# Interface Chemistry of an Antibody Fv on a DUF4144 Family Protein

A tryptophan on a β-strand is the most distinctive feature of this site. It lies among nonpolar and polar loop residues, with a helical surface nearby that offers both greasy and charged groups. The target is a DUF4144 family protein from Shewanella, and the sequence shown may be one domain of it. The binder is an antibody Fv with a heavy chain (HC) and a light chain (LC), each numbered sequentially from its first residue. Structures and effects alike are computed with a structure prediction model, and no experiment has confirmed them.

Target sequence: MTTAPKNELTDVCWPALWLAAQADELVVVEDLHDLIALAGEQYRLVNVADRLIDSQLQQWCWQDNAWLHQPARCTLVELTEHFRRHAALCNVCCLEKLTFPDFTTLINTLKSID

Starting binder sequence: VH: QVQLKESGPGLVAPSQSLSITCTVSGFSLTSNSVNWVRQPPEKGLEWLGMITGSGSTDYNSALKSRLSITKDNSKSQVFLKMNSLQTDDTARYYCAMDYLGQIFLYWGQGTLVTVSA VL: NIMMTQSPSSLAVSAGEKVTMSCKSSQSLLNEDLNVNLLAWYQQKPGQSPKLLIYWESSRYSGVPDRFTGSGSGTDFTLTINSVQTEDLAVYYCHQSYSGNTFGGGTKLEIK

Here is the predicted structure of the unmutated complex.
């Protein structure tokens, strides 16, 4: 089947986090349509190696005009490190001790500081 | 802010080659794809081809033998070359950025190319 | 090659009237990776570049008035303008991105 680039997003458990490869920013993505809105309205365009991490810690990487599902899951430890870097941009202090019991708590906290 | 702007020769004689440059800003050519679309006067849109961030190309099969799309990432420029022009190649030529390979979100203003003896 | 057929080629209506235009693809446009039909609608006003109205068959792009509605079944797709405004004077194109890219021939909307 000769088709458009495969975007392997059918199995994403929303909400998700978009991790910029070249910045400390985390962006909440509420659903598939939110990806379009972020690109169009907010000029948040993808870069190679950007990642999308879902609520089950599954991940996708941007490559060749598509989000490609990766076999390895992200870990909450890694995601917490990304959270700490993002929070530092928001002048939140005392981040070195910050941990989260799950994705839901992390993403809700992220929404409260943004 | 995303912008695309086409620059072309305006007038070209039949049997000659067309070269058009799309200069982009506000996004990276290494991470995003650019498409070429033309529109003859008073007629519809025709997709010509595209180049991906990695440099892969795809072309309209009806025109593939006459088309070449290349780019210079460092200059933020995409190039369209079309050979063996005829008068029915007269059209406004657009470049456009797609998202997900599916949706043409940003378009240039287009540049008119007239093929006339 | 996927063929895209639009009808009618042109129509004229009074402001406030409902307009429906058709686009038919020669094969399914269902992308199973996203579970959407890869069918978009663009509006082109005189002298302007095309603008995205509808993506994935029925999703309105940001800023598009809710009078524009996309729908479809199988290979038959419809753009509806529920109460046409004078600024809707344009040519409307459907577009498939399932395999390559193909635009329909366009439907020219005129306001009486």
């Amino acid at each position: 089947m000769t088709t458009a680039p495969k975007n392997e997003l059918t199995d994403v458990c929303w909400p998700a986090l978009w991790l910029a490869a070249q910045a400390d920013e985390l962006v909440v993505v509420e659903d598939l349509h939110d990806l379009i809105a972020l690109a169009g309205e907010q000029y948040r365009l993808v870069n190679v190696a950007d990642r999308l991490i879902d609520s089950q810690l599954q991940q996708w990487c941007w490559q060749d005009n598509a989000w490609l599902h990766q076999p390895a899951r992200c870990t909450l430890v890694e995601l917490t490190e990304h959270f700490r870097r993002h929070a530092a941009l928001c002048n939140v202090c005392c981040l070195e001790k910050l941990t989260f019991p799950d994705f839901t708590t992390l993403i809700n906290t992220l929404k409260s500081i943004d | 802010q995303v912008q695309l702007k086409e620059s072309g020769p305006g007038l070209v004689a039949p049997s000659q080659s067309l070269s058009i440059t799309c200069t982009v800003s506000g996004f990276s050519l290494t991470s995003n794809s650019v498409n070429w679309v033309r529109q003859p006067p008073e007629k519809g849109l025709e997709w010509l081809g595209m180049i991906t961030g990695s440099g892969s190309t795809d072309y309209n099969s009806a025109l593939k033998s006459r088309l070449s799309i290349t780019k210079d990432n460092s200059k933020s420029q995409v190039f369209l070359k079309m050979n063996s022009l005829q008068t029915d190649d007269t059209a406004r030529y657009y470049c456009a950025m797609d998202y997900l390979g599916q949706i043409f979100l940003y378009w240039g203003q287009g540049t008119l190319v007239t093929v006339s003896a | 090659n996927i063929m895209m057929t639009q009808s009618p080629s042109s129509l004229a209506v009074s402001a406030g009237e409902k307009v429906t235009m058709s686009c038919k693809s020669s094969q399914s446009l269902l992308n199973e990776d996203l579970n959407v039909n890869l069918l978009a609608w663009y509006q082109q006003k005189p002298g302007q570049s095309p603008k995205l109205l509808i993506y994935w068959e029925s999703s309105r792009y940001s800023g598009v008035p809710d009078r524009f509605t996309g729908s479809g079944s199988g290979t038959d797709f419809t753009l509806t303008i529920n109460s046409v405004q004078t600024e809707d004077l344009a040519v409307y194109y459907c577009h498939q991105s399932y395999s390559g890219n193909t635009f329909g021939g366009g439907t020219k909307l005129e306001i009486k």

The tryptophan is target Trp62. In the starting design, HC Tyr99 and HC Leu100 pack against it. Other HC residues reach target Leu45, Val46, Asp64 and Asn65, while the LC covers target Leu32, His33, Ile36 and Glu41. Each design below is compared with the parent sequence, meaning the best one so far.

## The first heavy-chain loop beside Trp62

Here HC asparagine 32 to tyrosine is examined. Binding to the target is predicted to be enhanced by it, and the change is carried forward. The asparagine side chain hydrogen-bonds to the backbone of target Val46. Tyrosine keeps that bond and also packs on target Leu45, Val46 and Trp62. The added aromatic surface probably outweighs a few contacts lost nearby, including the HC Ser33 hydrogen bond to target Asn65.

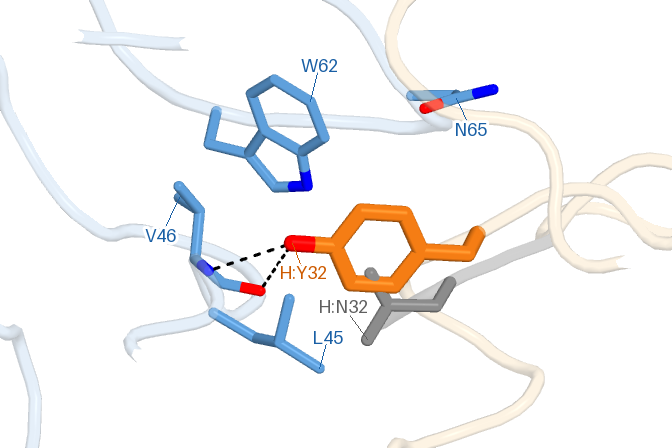
HC asparagine 32 (gray) to tyrosine (orange), with target Leu45, Val46, Trp62 and Asn65 in blue. In every panel, a dashed line is a polar contact in that particular model; the discussion ignores those that don't recur across predictions.

## The third heavy-chain loop and the Asp64 edge

Predicted binding verdict, HC glycine 101 to methionine in the binder: much worsened. The parent sequence stands. Glycine 101 makes only marginal contact with target Asn65, and the model cannot place the methionine reliably. The contacts therefore do not explain the size of the loss, though a long side chain may simply be hard to accommodate where glycine has none.

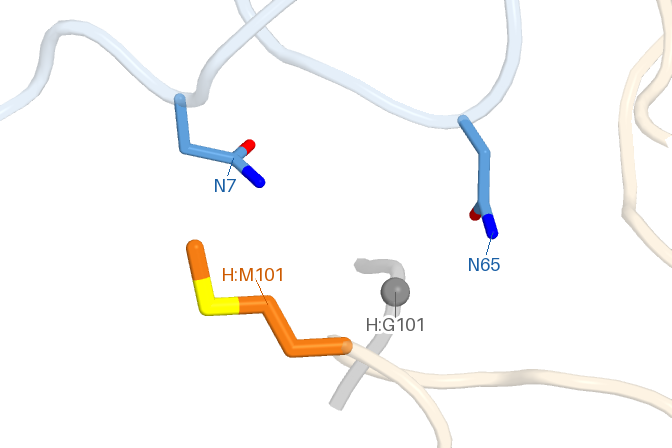
HC glycine 101 to methionine, laid onto the earlier design's pose, with target Asn7 and Asn65.

One would expect the variant with HC serine 33 to arginine and HC serine 54 to aspartate, compared with the parent sequence, to bind the target more weakly. Neither change is kept. Arginine 33 packs on target Pro5 and Asn65, where serine has little contact. Serine 54, by contrast, hydrogen-bonds to target Asp64, and its replacement sets a second negative charge near that residue. Repulsion there is a plausible cause, but the two changes are not separated.

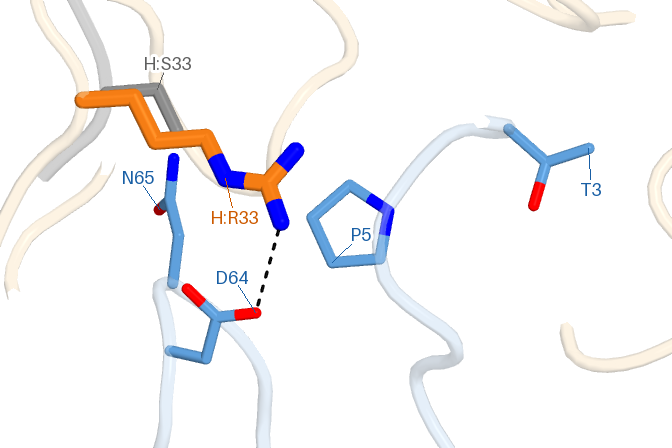
HC serine 33 to arginine, with target Thr3, Pro5, Asp64 and Asn65.

For the binder carrying HC tyrosine 106 to arginine, the association with the target is predicted to be disfavored relative to the parent sequence, which is retained. The tyrosine side chain hydrogen-bonds to the backbone of target Ala39 and Gly40, and its ring packs on target Tyr43. Arginine holds no lasting contact with the target, and LC Tyr61 also loses its packing on Gly40. Arginine apparently cannot replace the combination of ring and hydroxyl.

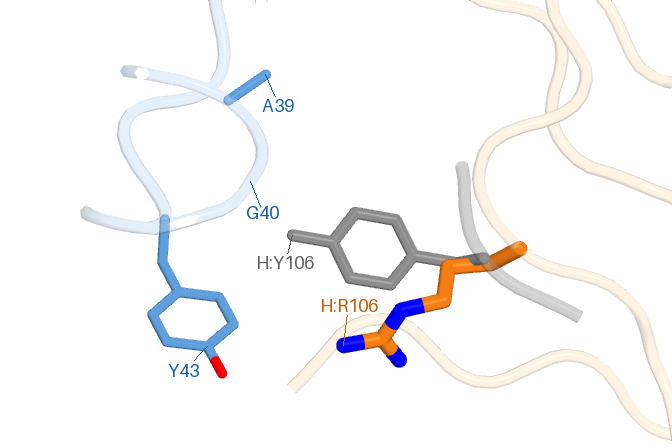
HC tyrosine 106 to arginine, with target Ala39, Gly40 and Tyr43.

## The first loops of both chains

It would seem that HC tyrosine 32 to phenylalanine leaves predicted affinity for the target much lower, so tyrosine stays. Phenylalanine still packs on target Val46 and Trp62, but it loses the hydrogen bond to the Val46 backbone and the contact with Leu45. HC Met97 also comes away from Leu45, and HC Tyr106 from Tyr43. Since the two side chains differ only by a hydroxyl, that polar group seems to matter as much as the ring.

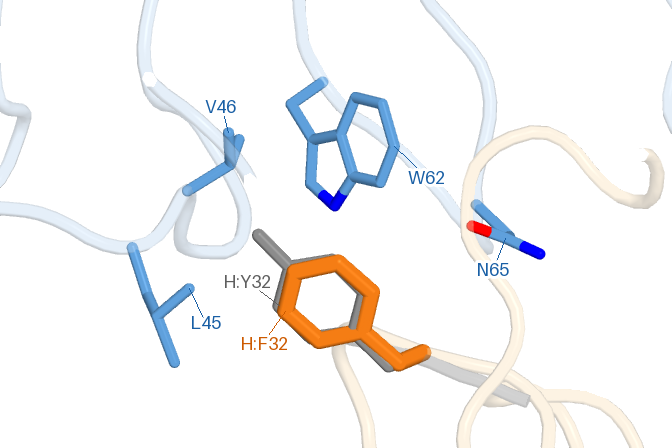
HC tyrosine 32 to phenylalanine, with target Leu45, Val46, Trp62 and Asn65.

Looking at HC serine 33 to histidine together with LC leucine 34 to phenylalanine, the predicted binding verdict is favorable, and both changes enter the parent sequence. Serine 33 has little contact with the target, whereas histidine hydrogen-bonds to target Asp64 and packs on Asp64 and Asn65. LC leucine 34 packs on target Leu9 and Leu32, and phenylalanine adds Asn7. Both sets of new contacts could contribute, and nothing here shows how much each does.

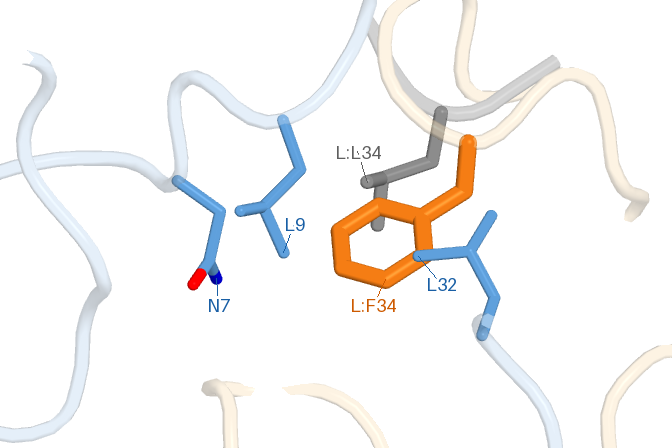
LC leucine 34 to phenylalanine, with target Asn7, Leu9 and Leu32.

## The third heavy-chain loop between Asn65 and the helix

Here HC aspartate 98 to glutamate is examined. Binding to the target is predicted to be essentially unaffected by it, and the parent sequence keeps its aspartate. The contact at this position is a hydrogen bond from the binder's backbone to target Asn65, and it survives the change. That would fit the flat result, since both side chains carry the same charge. Two peripheral contacts disappear, HC Leu105 on Ala39 and LC Asp33 with Thr10, without visible cost.

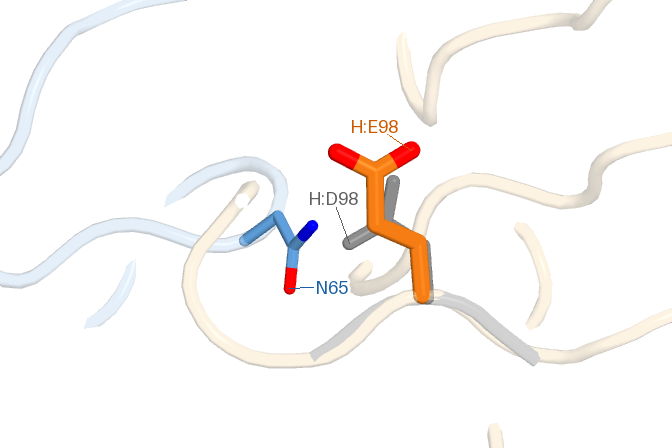
HC aspartate 98 to glutamate, with target Asn65.

Predicted binding verdict, HC leucine 105 to methionine in the binder: much worsened. Leucine is retained. Both side chains pack on target Ala39, so the residue's own contact does not account for the drop. The differences lie around it: HC Tyr106 loses its hydrogen bond to the Ala39 backbone, LC Phe34 its packing on Leu32, and LC Tyr61 its packing on Ile36. The longer, more flexible methionine may fit less well among these neighbors.

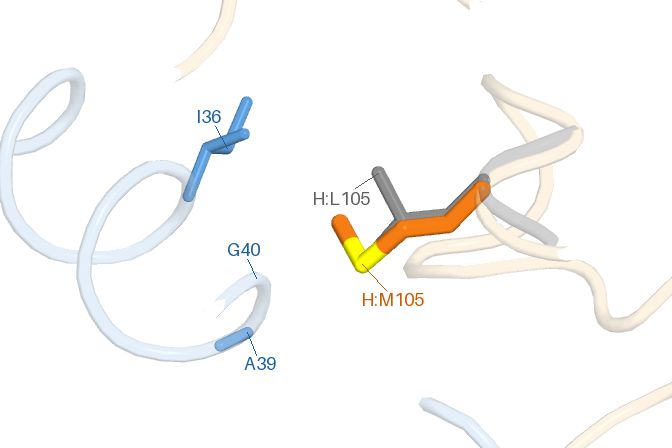
HC leucine 105 to methionine, with target Ile36, Ala39 and Gly40.

## The second loops of both chains

One would expect the variant with HC glycine 53 to tyrosine and LC serine 59 to lysine, compared with the parent sequence, to bind the target far more weakly. Neither change is adopted. Glycine 53 hydrogen-bonds to target Asp64 through its backbone, and LC serine 59 hydrogen-bonds to target His33. The model places neither new side chain reliably. Both replacements are much larger than the originals, but this pair alone cannot show which does the harm.

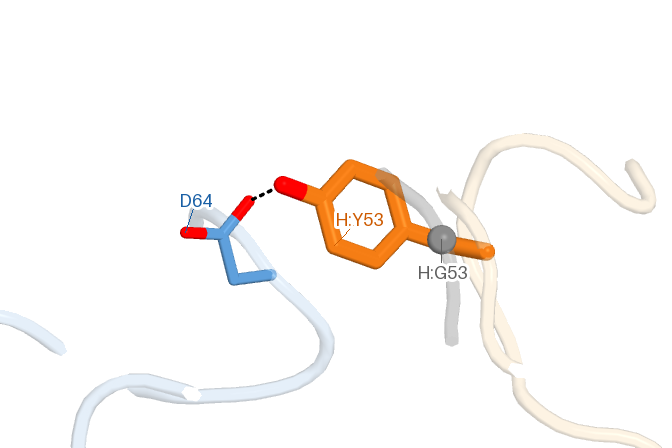
HC glycine 53 to tyrosine, from the paired design, with target Asp64.

For the binder carrying HC aspartate 58 to asparagine, the association with the target is predicted to be disfavored relative to the parent sequence, which remains in place. Aspartate packs on target Met1 and Thr2, while asparagine only grazes Met1 and Thr3. HC Thr52 also loses its packing on Ala4. The two side chains are nearly the same size, so the lost negative charge is the likelier cause.

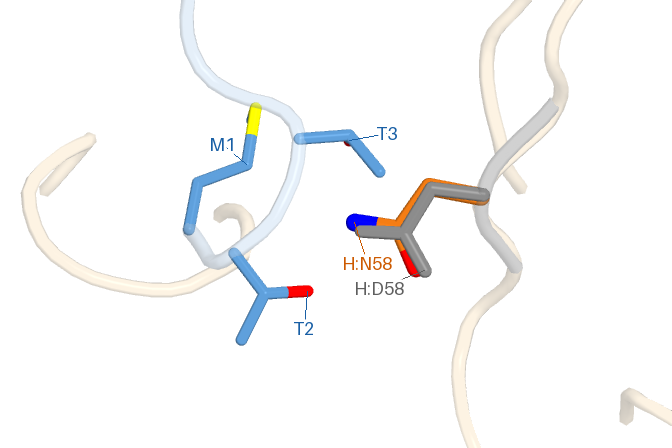
HC aspartate 58 to asparagine, with target Met1, Thr2 and Thr3.

It would seem that LC serine 59 to methionine leaves predicted affinity for the target much lower, and serine is kept. The serine hydrogen bond to target His33 gives way to methionine packing on the same residue. LC Tyr55 gains a hydrogen bond to the His33 backbone, yet this does not rescue the design. A small polar side chain appears to suit this spot better than a long nonpolar one.

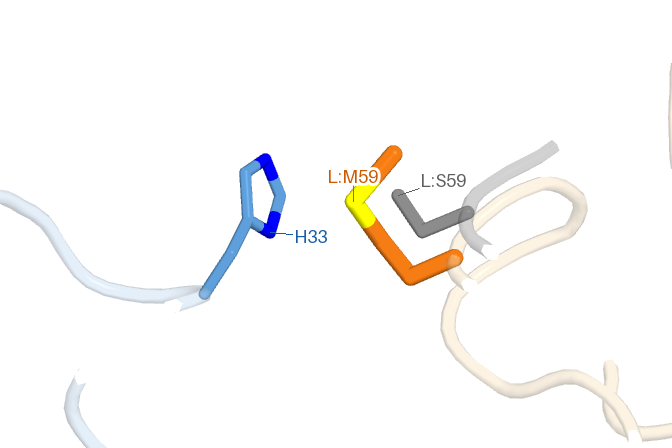
LC serine 59 to methionine, with target His33.

Looking at HC glycine 53 to tyrosine on its own, the predicted binding verdict is strongly unfavorable, and glycine stays. Tyrosine does make contact, hydrogen-bonding to target Asp64 and packing on it. In exchange, HC His33 and HC Ser54 lose hydrogen bonds to that same aspartate, and HC Thr52 leaves Ala4. The bulky ring probably crowds its neighbors. This change is thus enough by itself for a large predicted loss, though that does not clear lysine at LC position 59.

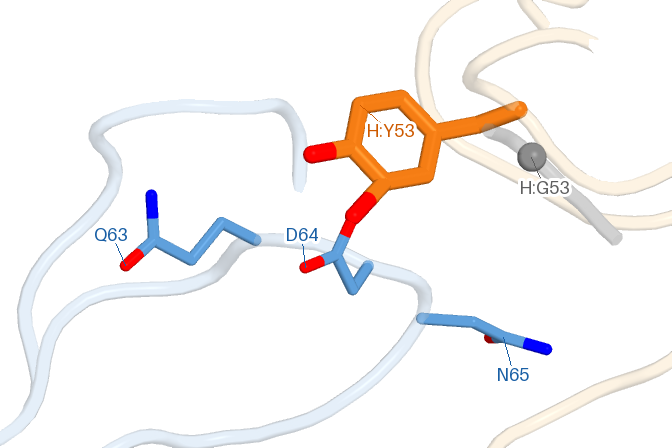
HC glycine 53 to tyrosine as a single change, with target Gln63, Asp64 and Asn65.

## The heavy-chain center and the light-chain edge

Here HC serine 31 to tyrosine is examined. Binding to the target is predicted to be enhanced by it, and the change joins the parent sequence. The backbone of residue 31 hydrogen-bonds to target Trp62 and Asn65 both before and after. What tyrosine adds is packing on target Val46, Asn47 and Trp62. That extra aromatic contact likely repays the loss of a HC Ser54 hydrogen bond to Asp64.

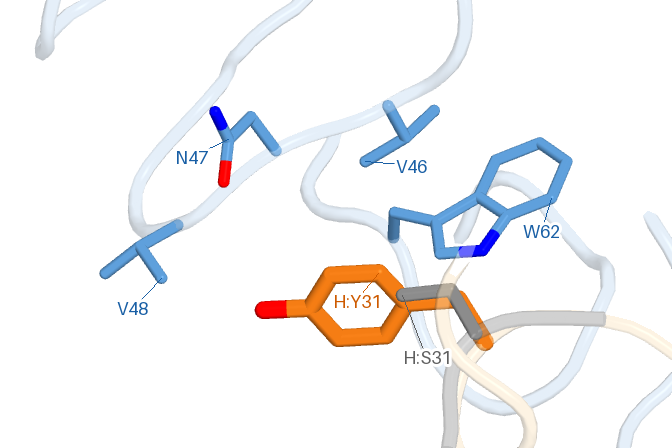
HC serine 31 to tyrosine, with target Val46, Asn47, Val48 and Trp62.

Predicted binding verdict, HC tyrosine 99 to glycine in the binder: much worsened. Tyrosine remains. Its side chain hydrogen-bonds to the backbone of target Leu35 and packs on Leu35, Ile36, Ala39 and Leu45. Glycine has no side chain to do any of this, and the model finds no dependable placement for it. Losing so much buried contact is the probable reason.

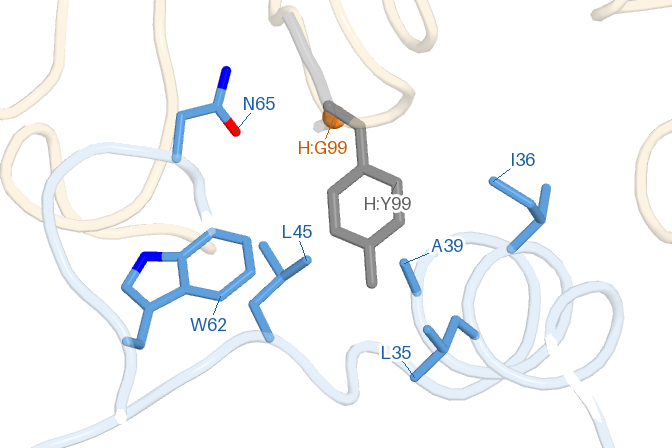
HC tyrosine 99 to glycine, laid onto the earlier design's pose, with target Leu35, Ile36, Ala39, Leu45, Trp62 and Asn65.

One would expect the variant with HC glycine 53 to isoleucine and LC phenylalanine 34 to tyrosine, compared with the parent sequence, to bind the target far more weakly. Both original residues stay. Glycine 53 offers its backbone hydrogen bond to target Asp64, and LC phenylalanine 34 packs on Asn7, Leu9 and Leu32. Neither replacement is placed reliably, so the contacts do not divide the blame. Bulk at position 53 is one candidate, and a hydroxyl in a largely nonpolar pocket is another.

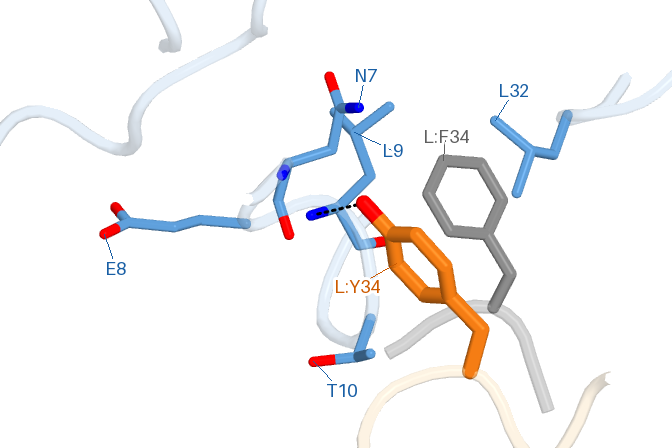
LC phenylalanine 34 to tyrosine, with target Asn7, Glu8, Leu9, Thr10 and Leu32.

For the binder carrying LC aspartate 33 to tyrosine, the association with the target is predicted to be strongly disfavored relative to the parent sequence, which stands unchanged. The aspartate's backbone hydrogen bond to target Thr10 is lost, and tyrosine has only slight contact with Asn7 and Thr10. The whole pose shifts, and distant HC contacts go with it, including Tyr31 on Val46. The larger side chain may force this movement.

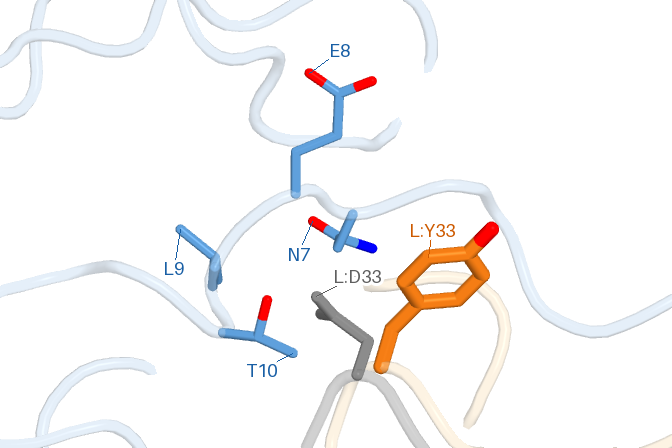
LC aspartate 33 to tyrosine, with target Asn7, Glu8, Leu9 and Thr10.

## The complete interface

The best design overall carries HC Tyr31, Tyr32 and His33 and LC Phe34. It is predicted to bind far better than the starting design, and the model is confident of its interface.

Final binder sequence: VH: QVQLKESGPGLVAPSQSLSITCTVSGFSLTYYHVNWVRQPPEKGLEWLGMITGSGSTDYNSALKSRLSITKDNSKSQVFLKMNSLQTDDTARYYCAMDYLGQIFLYWGQGTLVTVSA VL: NIMMTQSPSSLAVSAGEKVTMSCKSSQSLLNEDFNVNLLAWYQQKPGQSPKLLIYWESSRYSGVPDRFTGSGSGTDFTLTINSVQTEDLAVYYCHQSYSGNTFGGGTKLEIK

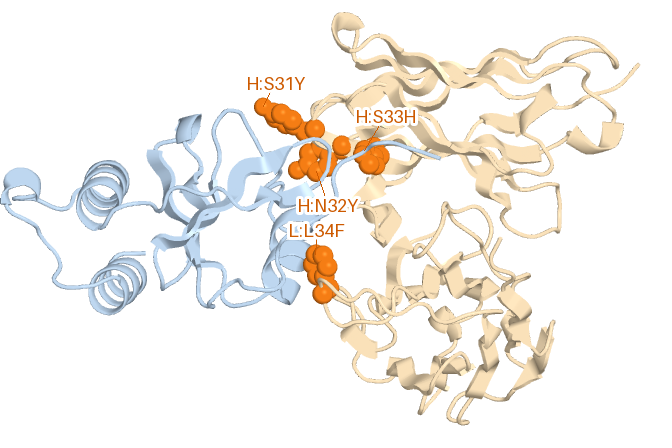
The whole final complex, target pale blue and binder pale orange, with side chains that differ from the start as orange spheres.

## What this site asks of a binder

The predictions favor aromatic side chains around target Trp62 and Val46. At HC position 32 the ring needs its hydroxyl: asparagine and phenylalanine each supply only part of what tyrosine does. Tyrosine is also favored over serine at HC position 31. Against the helix, HC Tyr99 and Tyr106 combine packing with hydrogen bonds to the target's backbone, and HC Leu105 is preferred to methionine.

Near target Asp64, small size and suitable polarity matter. HC position 53 favors glycine; tyrosine fails there alone, and isoleucine fails in a pair. Histidine at HC position 33 looks useful, but it arrives together with LC Phe34, so neither has separate proof. Adding acid at HC position 54 looks risky, again from a paired design. Farther along, HC Asp58 is preferred to asparagine, HC Gly101 to methionine, and either acid serves at HC position 98.

On the light chain, the predictions favor a nonpolar ring at position 34, aspartate over tyrosine at 33, and small, polar serine at 59. What to avoid, above all, is bulk where a small residue sits close to the target, even when the larger side chain gains contacts of its own.